The target was the core of a Like-Sm ribonucleoprotein from Thermoprotei.

Target sequence: MARGQEKGKLNLENPLKYLRAAVDNVVLVRLKDGNEYVGKLVFTDNTMNLILDDCTELSPETGEPVAKYGRIMIRGSYVLFISLDYHKVMK

Starting binder sequence: SILDAKEFIVTAVGQSFIPFGTMKEIVELLKKEVKTYGKLRKFMKEILEEIIEILEEAIEENQ

In silico complex, binder last:
């Protein structure tokens, strides 16, 4: 972590550009039903559907794995948010 | 109006997020979700709280 905490910011540029740039990175996806997944983003499209590879479901409360899947598809309408930089997660 | 944007990028604590919804919708959902993170997820809780602050500030400035 760099010294000096930067203030967060809002960017209204096309989020599909950033999502496509995250292909091959490990991302975290939180769904509206409360389920949370970590996996490698291998596909996204213009309606923001996602395919995650080597996917692990996490407990939101503890961050512990609760299930593992090979590859899953997540429809964009179910998504609450995506963390694009999860591979850089700090504890 | 930026209040009508449904997908956008928020950077908080060096992490980039795409929330799926308008700023007002996301703030309400995140306030509920932040309560589900226990003490073992303090980093995620900190990130979500900062996102909420960023969005609330933007909402206030554009009303």
């Amino acid at each position: 972590m760099a010294r000096g905490q930067e203030k967060g910011k809002l960017n209204l540029e096309n989020p599909l550009k950033y999502l496509r740039a995250a292909v091959d990175n490990v991302v975290l996806v939180r769904l509206k039903d409360g389920n949370e997944y970590v996996g490698k983003l291998v596909f996204t499209d213009n309606t923001m559907n996602l395919i995650l590879d080597d996917c692990t479901e996490l407990s939101p409360e503890t961050g512990e794995p609760v299930a593992k899947y090979g590859r899953i598809m997540i429809r964009g309408s179910y998504v609450l948010f995506i963390s694009l930089d999860y591979h850089k997660v700090m504890k | 109006s930026i209040l009508d944007a449904k997908e956008f990028i928020v950077t908080a604590v060096g992490q980039s997020f795409i929330p799926f919804g308008t700023m007002k919708e996301i703030v309400e959902l995140l306030k509920k979700e932040v309560k589900t993170y226990g003490k073992l997820r303090k980093f995620m809780k900190e990130i979500l709280e900062e996102i909420i602050e960023i969005l609330e500030e933007a909402i206030e400035e554009n009303q």

All structures and outcomes described here were predicted computationally, and none was tested by experiment.

The first mutant, G to A at binder position 14, was predicted to bind far less tightly than the starting design, which remained the working design. The glycine lay in a loop just before the second strand and only grazed target D85, while the mutant could not be placed reliably on the target. So marginal a contact did not explain the loss; the loop may have needed a backbone conformation that glycine adopts more readily.

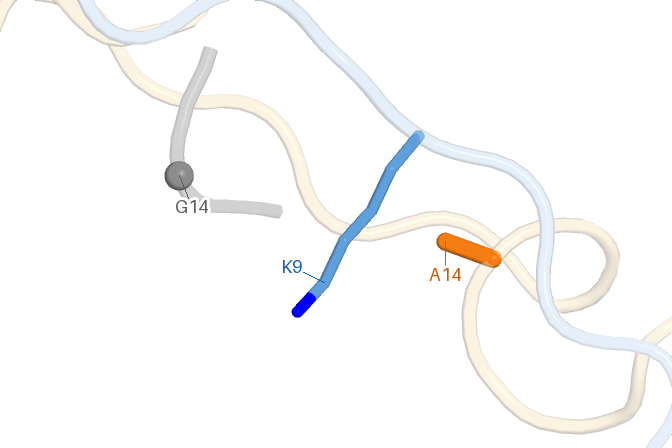
G to A at position 14, overlaid on the earlier pose near target K9, with the old residue in gray, the new in orange and target residues in blue. Throughout, dashed lines are the polar contacts of just the one model drawn; the text follows the consensus of the predictions, so the two can differ.

With F to W at position 20, binding was likely to be poorer. From the second strand, the phenylalanine had rested against target M48, G76, V79 and I82 and formed a backbone hydrogen bond with target L80. No dependable binding mode emerged with tryptophan, suggesting that its larger ring fitted this hydrophobic site poorly.

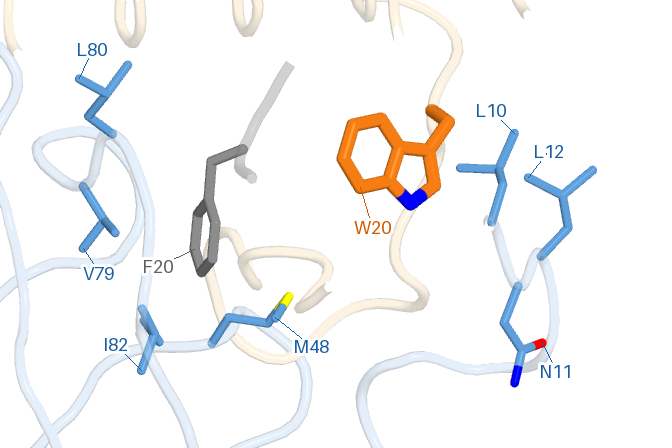
F to W at position 20, overlaid on the earlier pose among target M48, V79, L80 and I82.

What V to A at position 10 did was reduce predicted binding. This first-strand valine made only glancing contact with target K9 and L10, yet the mutant's placement was uncertain. Because valine favors strand conformations more than alanine does, its role may have been to support the binder's own structure.

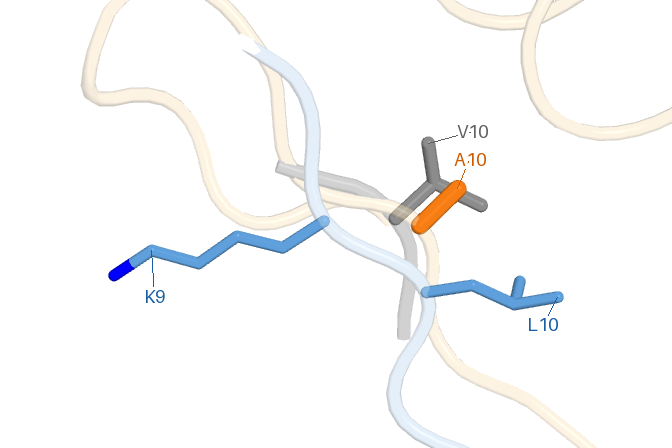
V to A at position 10, beside target K9 and L10.

For M to R at position 44, predicted affinity increased, and the mutant became the working design. In the binder's second helix, methionine had lain against target F81, whereas arginine formed a salt bridge with target E36. Both it and binder R41 now lay near the like charge of target R30, and binder E33 and Y37 lost some contacts. The salt bridge may have contributed, but these mixed changes did not establish charge as the cause.

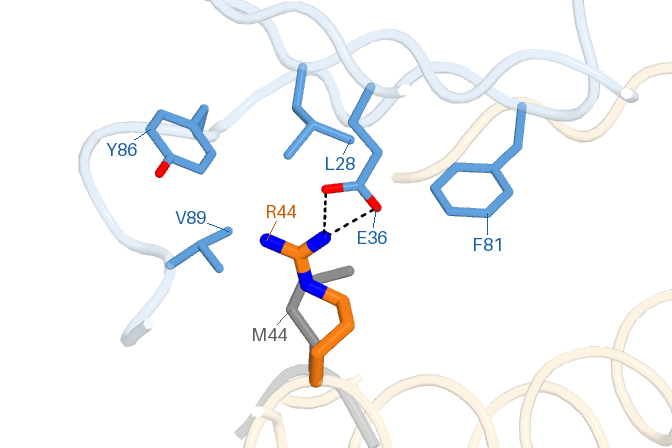
M to R at position 44, with target L28, E36 and F81.

The mutant with E to V at position 7 was expected to bind far less tightly than the working design. The first-strand glutamate had leaned on target P15 and M48, and no reliable complex was obtained with valine. Although both partners were nonpolar, a short, branched side chain perhaps lacked the reach of glutamate's methylene groups.

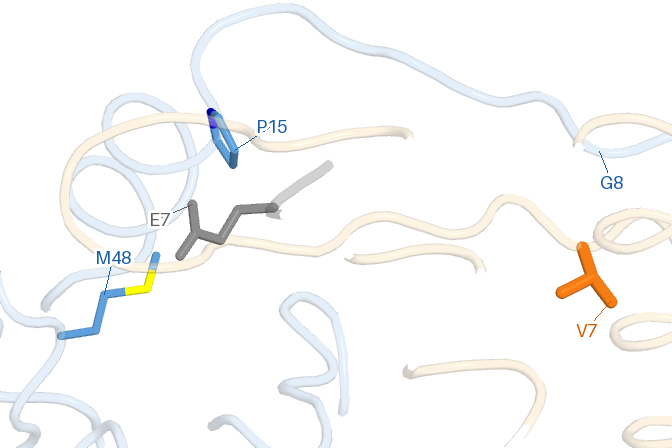
E to V at position 7, overlaid on the earlier pose beside target P15 and M48.

With I to R at position 18, predicted binding was much poorer. The isoleucine had paired its second-strand backbone with target I82 and nestled against target P15, L19 and L84. The mutant had no well-defined placement, plausibly because this nonpolar patch could not accommodate a long, charged side chain.

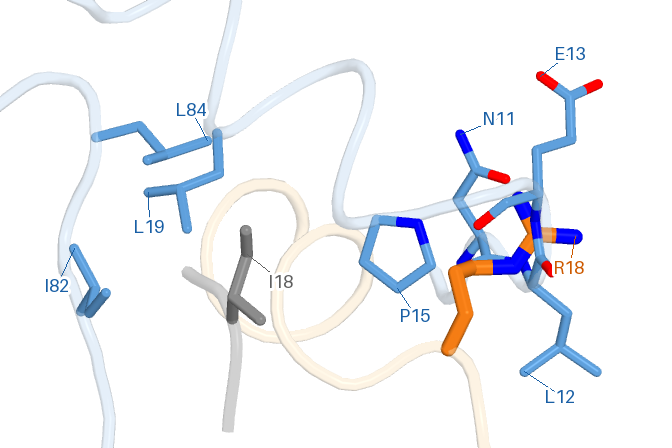
I to R at position 18, overlaid on the earlier pose among target P15, L19, I82 and L84.

The effect of L to K at position 40 was to leave predicted binding essentially as it was, and the mutation was not kept. Either residue at this loop position touched target T62, and binder F43 gained a contact with target V89. The aliphatic stem of lysine presumably stood in for leucine.

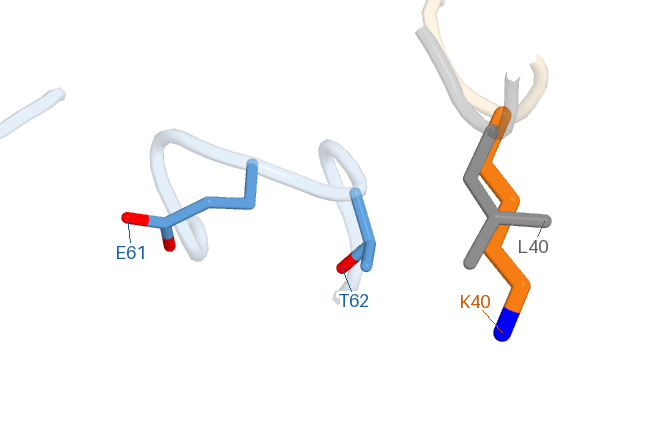
L to K at position 40, near target E61 and T62.

For P to F at position 19, computed affinity rose sharply, and the mutation was carried forward. The second-strand proline had scarcely reached target L80 and F81, whereas phenylalanine settled against F81. Binder I9 and I18 also gained contacts with target N11 and I82, respectively. The improvement probably reflected both added hydrophobic contact and the removal of proline, which lacks an amide hydrogen and tends to distort strands.

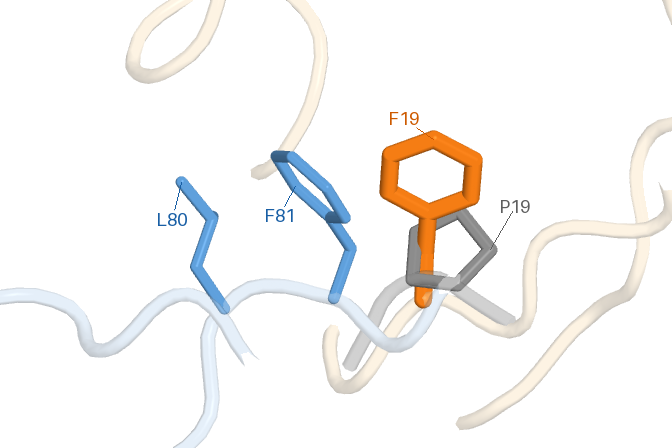
P to F at position 19, beside target L80 and F81.

The mutant with R to L at position 44 was predicted to bind about as well as the working design, which kept its arginine. Leucine gave up the salt bridge to target E36 and a contact with target M90, and only brushed target L28, but it also removed a positive charge from beside target R30. These effects, with contacts gained and lost elsewhere, may have cancelled. The salt bridge thus appeared dispensable.

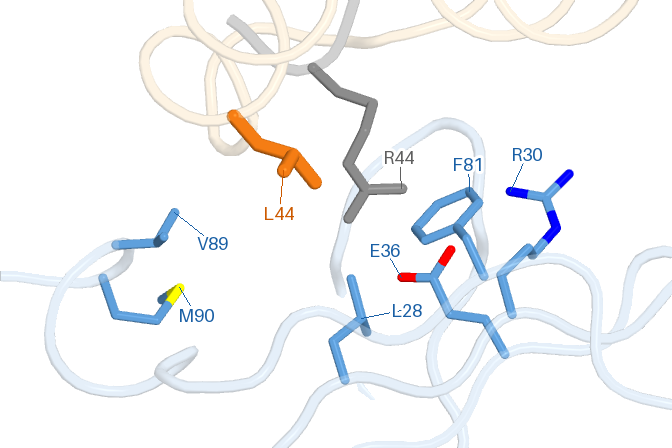
R to L at position 44, with target L28, R30, E36 and M90.

With E to S at position 50, binding was likely to be comparable, and the working design was unchanged. The glutamate, in the second helix, had merely skimmed target G8, and serine made no persistent contact. Despite some rearrangement around the target's C terminus, the position seemed peripheral.

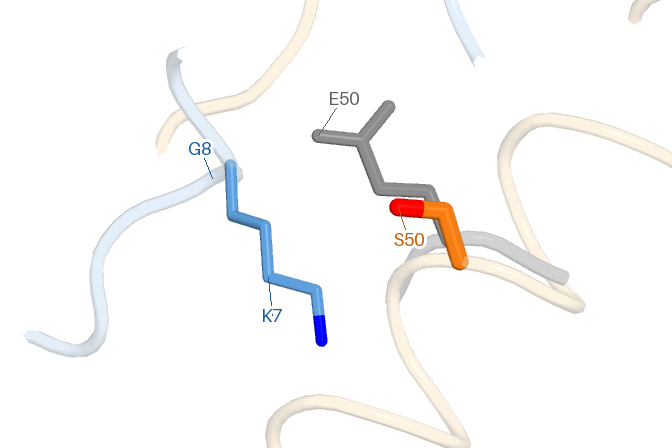
E to S at position 50, near target K7 and G8.

What L to I at position 29 did was strengthen predicted binding, so it entered the working design. Both isomers reached from the first helix to target L80, and the contacts therefore did not explain the gain. A subtle difference in fit was one possibility.

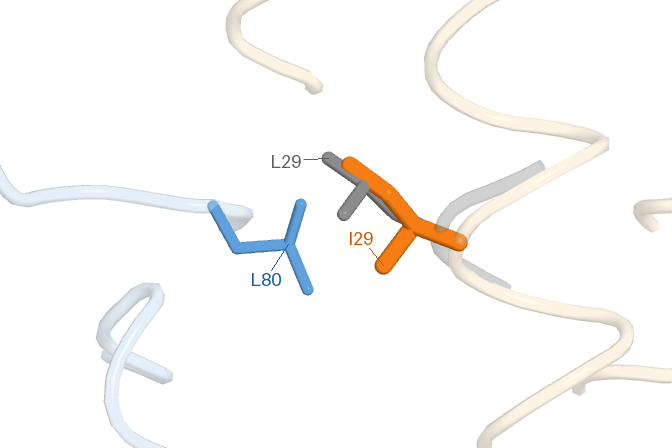
L to I at position 29, beside target L80.

For F to I at position 19, modelled affinity roughly matched that of the working design, and phenylalanine was retained. Isoleucine preserved the contact with target F81, which binder L48 now touched as well. An aromatic ring therefore seemed unnecessary, provided the residue was hydrophobic and suited to a strand.

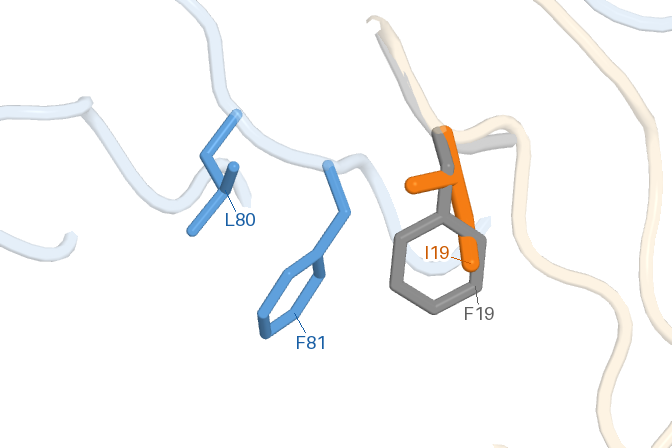
F to I at position 19, beside target L80 and F81.

The mutant with A to I at position 58 was expected to bind about as tightly as the working design and was not adopted. Late in the second helix, isoleucine pressed against target L10, which alanine had hardly reached. Binder I18 exchanged side-chain contact with target I82 for L19, and binder F8 lost target L12, so the added contact may have been offset.

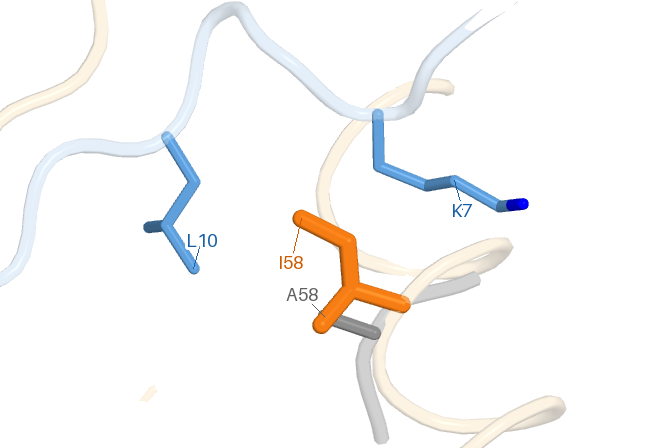
A to I at position 58, near target K7 and L10.

With Q to K at position 15, predicted binding was similar, and glutamine stayed. At the start of the second strand, its hydrogen bond to target S83 gave way to one from lysine to the backbone of target D85, along with a contact with target M90. One polar interaction apparently substituted for another.

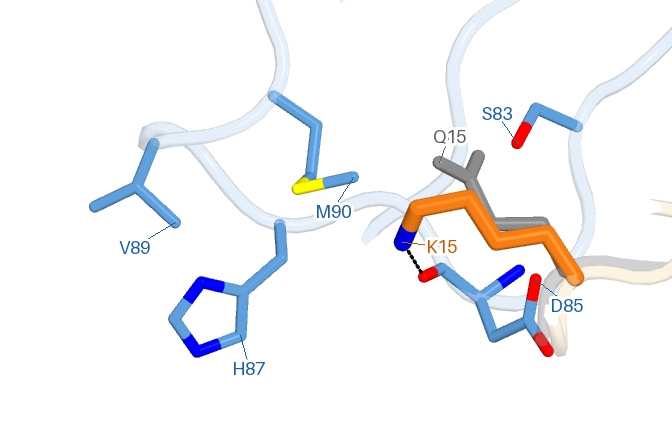
Q to K at position 15, with target S83, D85 and M90.

The effect of I to A at position 18 was to weaken computed binding. Alanine kept the backbone hydrogen bond with target I82 but lost the side-chain contacts with target P15, I82 and L84, while binder F8, F20 and R41 also lost contacts. Together with the arginine mutant, this suggested that strand pairing here needed the support of a sizeable hydrophobic side chain.

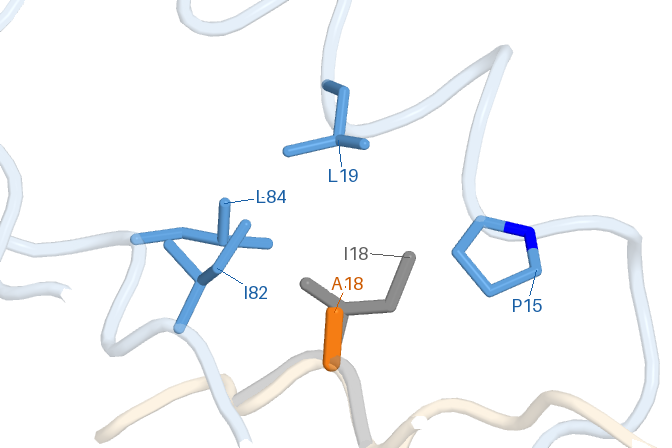
I to A at position 18, among target P15, L19, I82 and L84.

For I to L at position 9, predicted affinity was about level with the working design, which stood. In the first strand, leucine maintained the backbone hydrogen bond to target N11 and the contacts with target N11 and Y18, but no longer reached target P15. Contacts also shifted at binder Q15 and I18. The interactions that remained seemed sufficient.

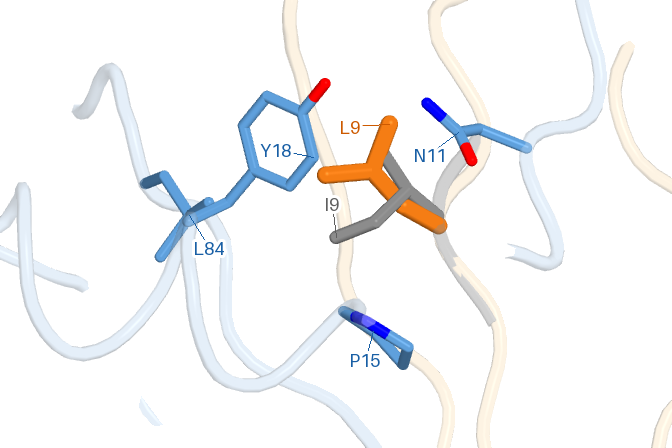
I to L at position 9, with target N11, P15 and Y18.

The mutant with R to Y at position 41 was predicted to bind less tightly than the working design. From a binder loop, arginine had formed a salt bridge with target E36, donated a hydrogen bond to the backbone of target P60 and lain along target E61, T62 and G63. Tyrosine engaged only G63, touching it and hydrogen bonding to its backbone. This acidic region probably favored arginine's charge and flexible reach.

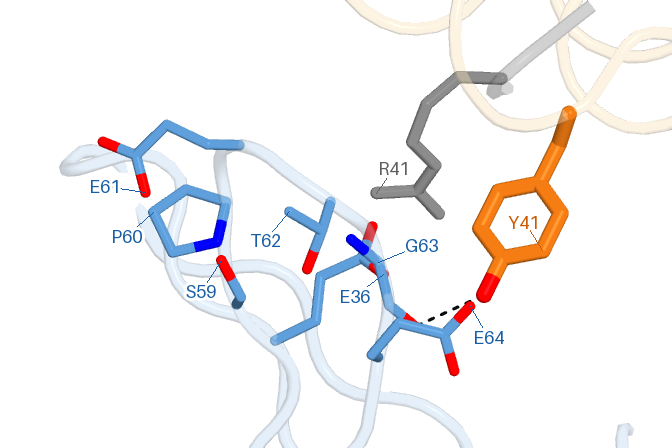
R to Y at position 41, with target E36, P60, E61, T62 and G63.

The best design overall combined M to R at position 44, P to F at position 19 and L to I at position 29. Its interface was modelled with confidence, and it was predicted to bind far better than the starting design.

Final binder sequence: SILDAKEFIVTAVGQSFIFFGTMKEIVEILKKEVKTYGKLRKFRKEILEEIIEILEEAIEENQ

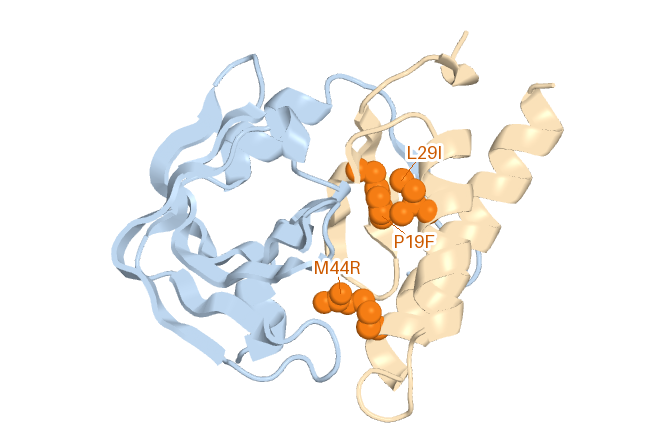
The final complex, with the target in pale blue, the binder in pale orange and side chains that differ from the start as orange spheres.

Taken together, the predictions favored a binder that paired its strands with the target's backbone, joining binder I9 and T11 to target N11 and K9, and binder S16, I18 and F20 to target L84, I82 and L80. Hydrophobic side chains on the second strand appeared to carry much of the interface. Position 18 favored isoleucine against target P15, I82 and L84, position 19 accepted phenylalanine or isoleucine against target F81, and position 20 favored phenylalanine beside target M48 and V79. Around this core, position 9 took isoleucine or leucine against target Y18, position 29 preferred isoleucine against target L80, and position 41 preferred arginine, which linked target E36 with the nearby target loop. At position 44, arginine surpassed methionine, although leucine later did about as well as arginine. Positions 15, 40, 50 and 58 tolerated the mutations tried.

The predictions disfavored proline at position 19, alanine or arginine at 18, the bulkier tryptophan at 20 and tyrosine at 41. They also favored retaining binder E7, V10 and G14. The last two hardly met the target, so sparse contact was no assurance that a residue could safely be changed.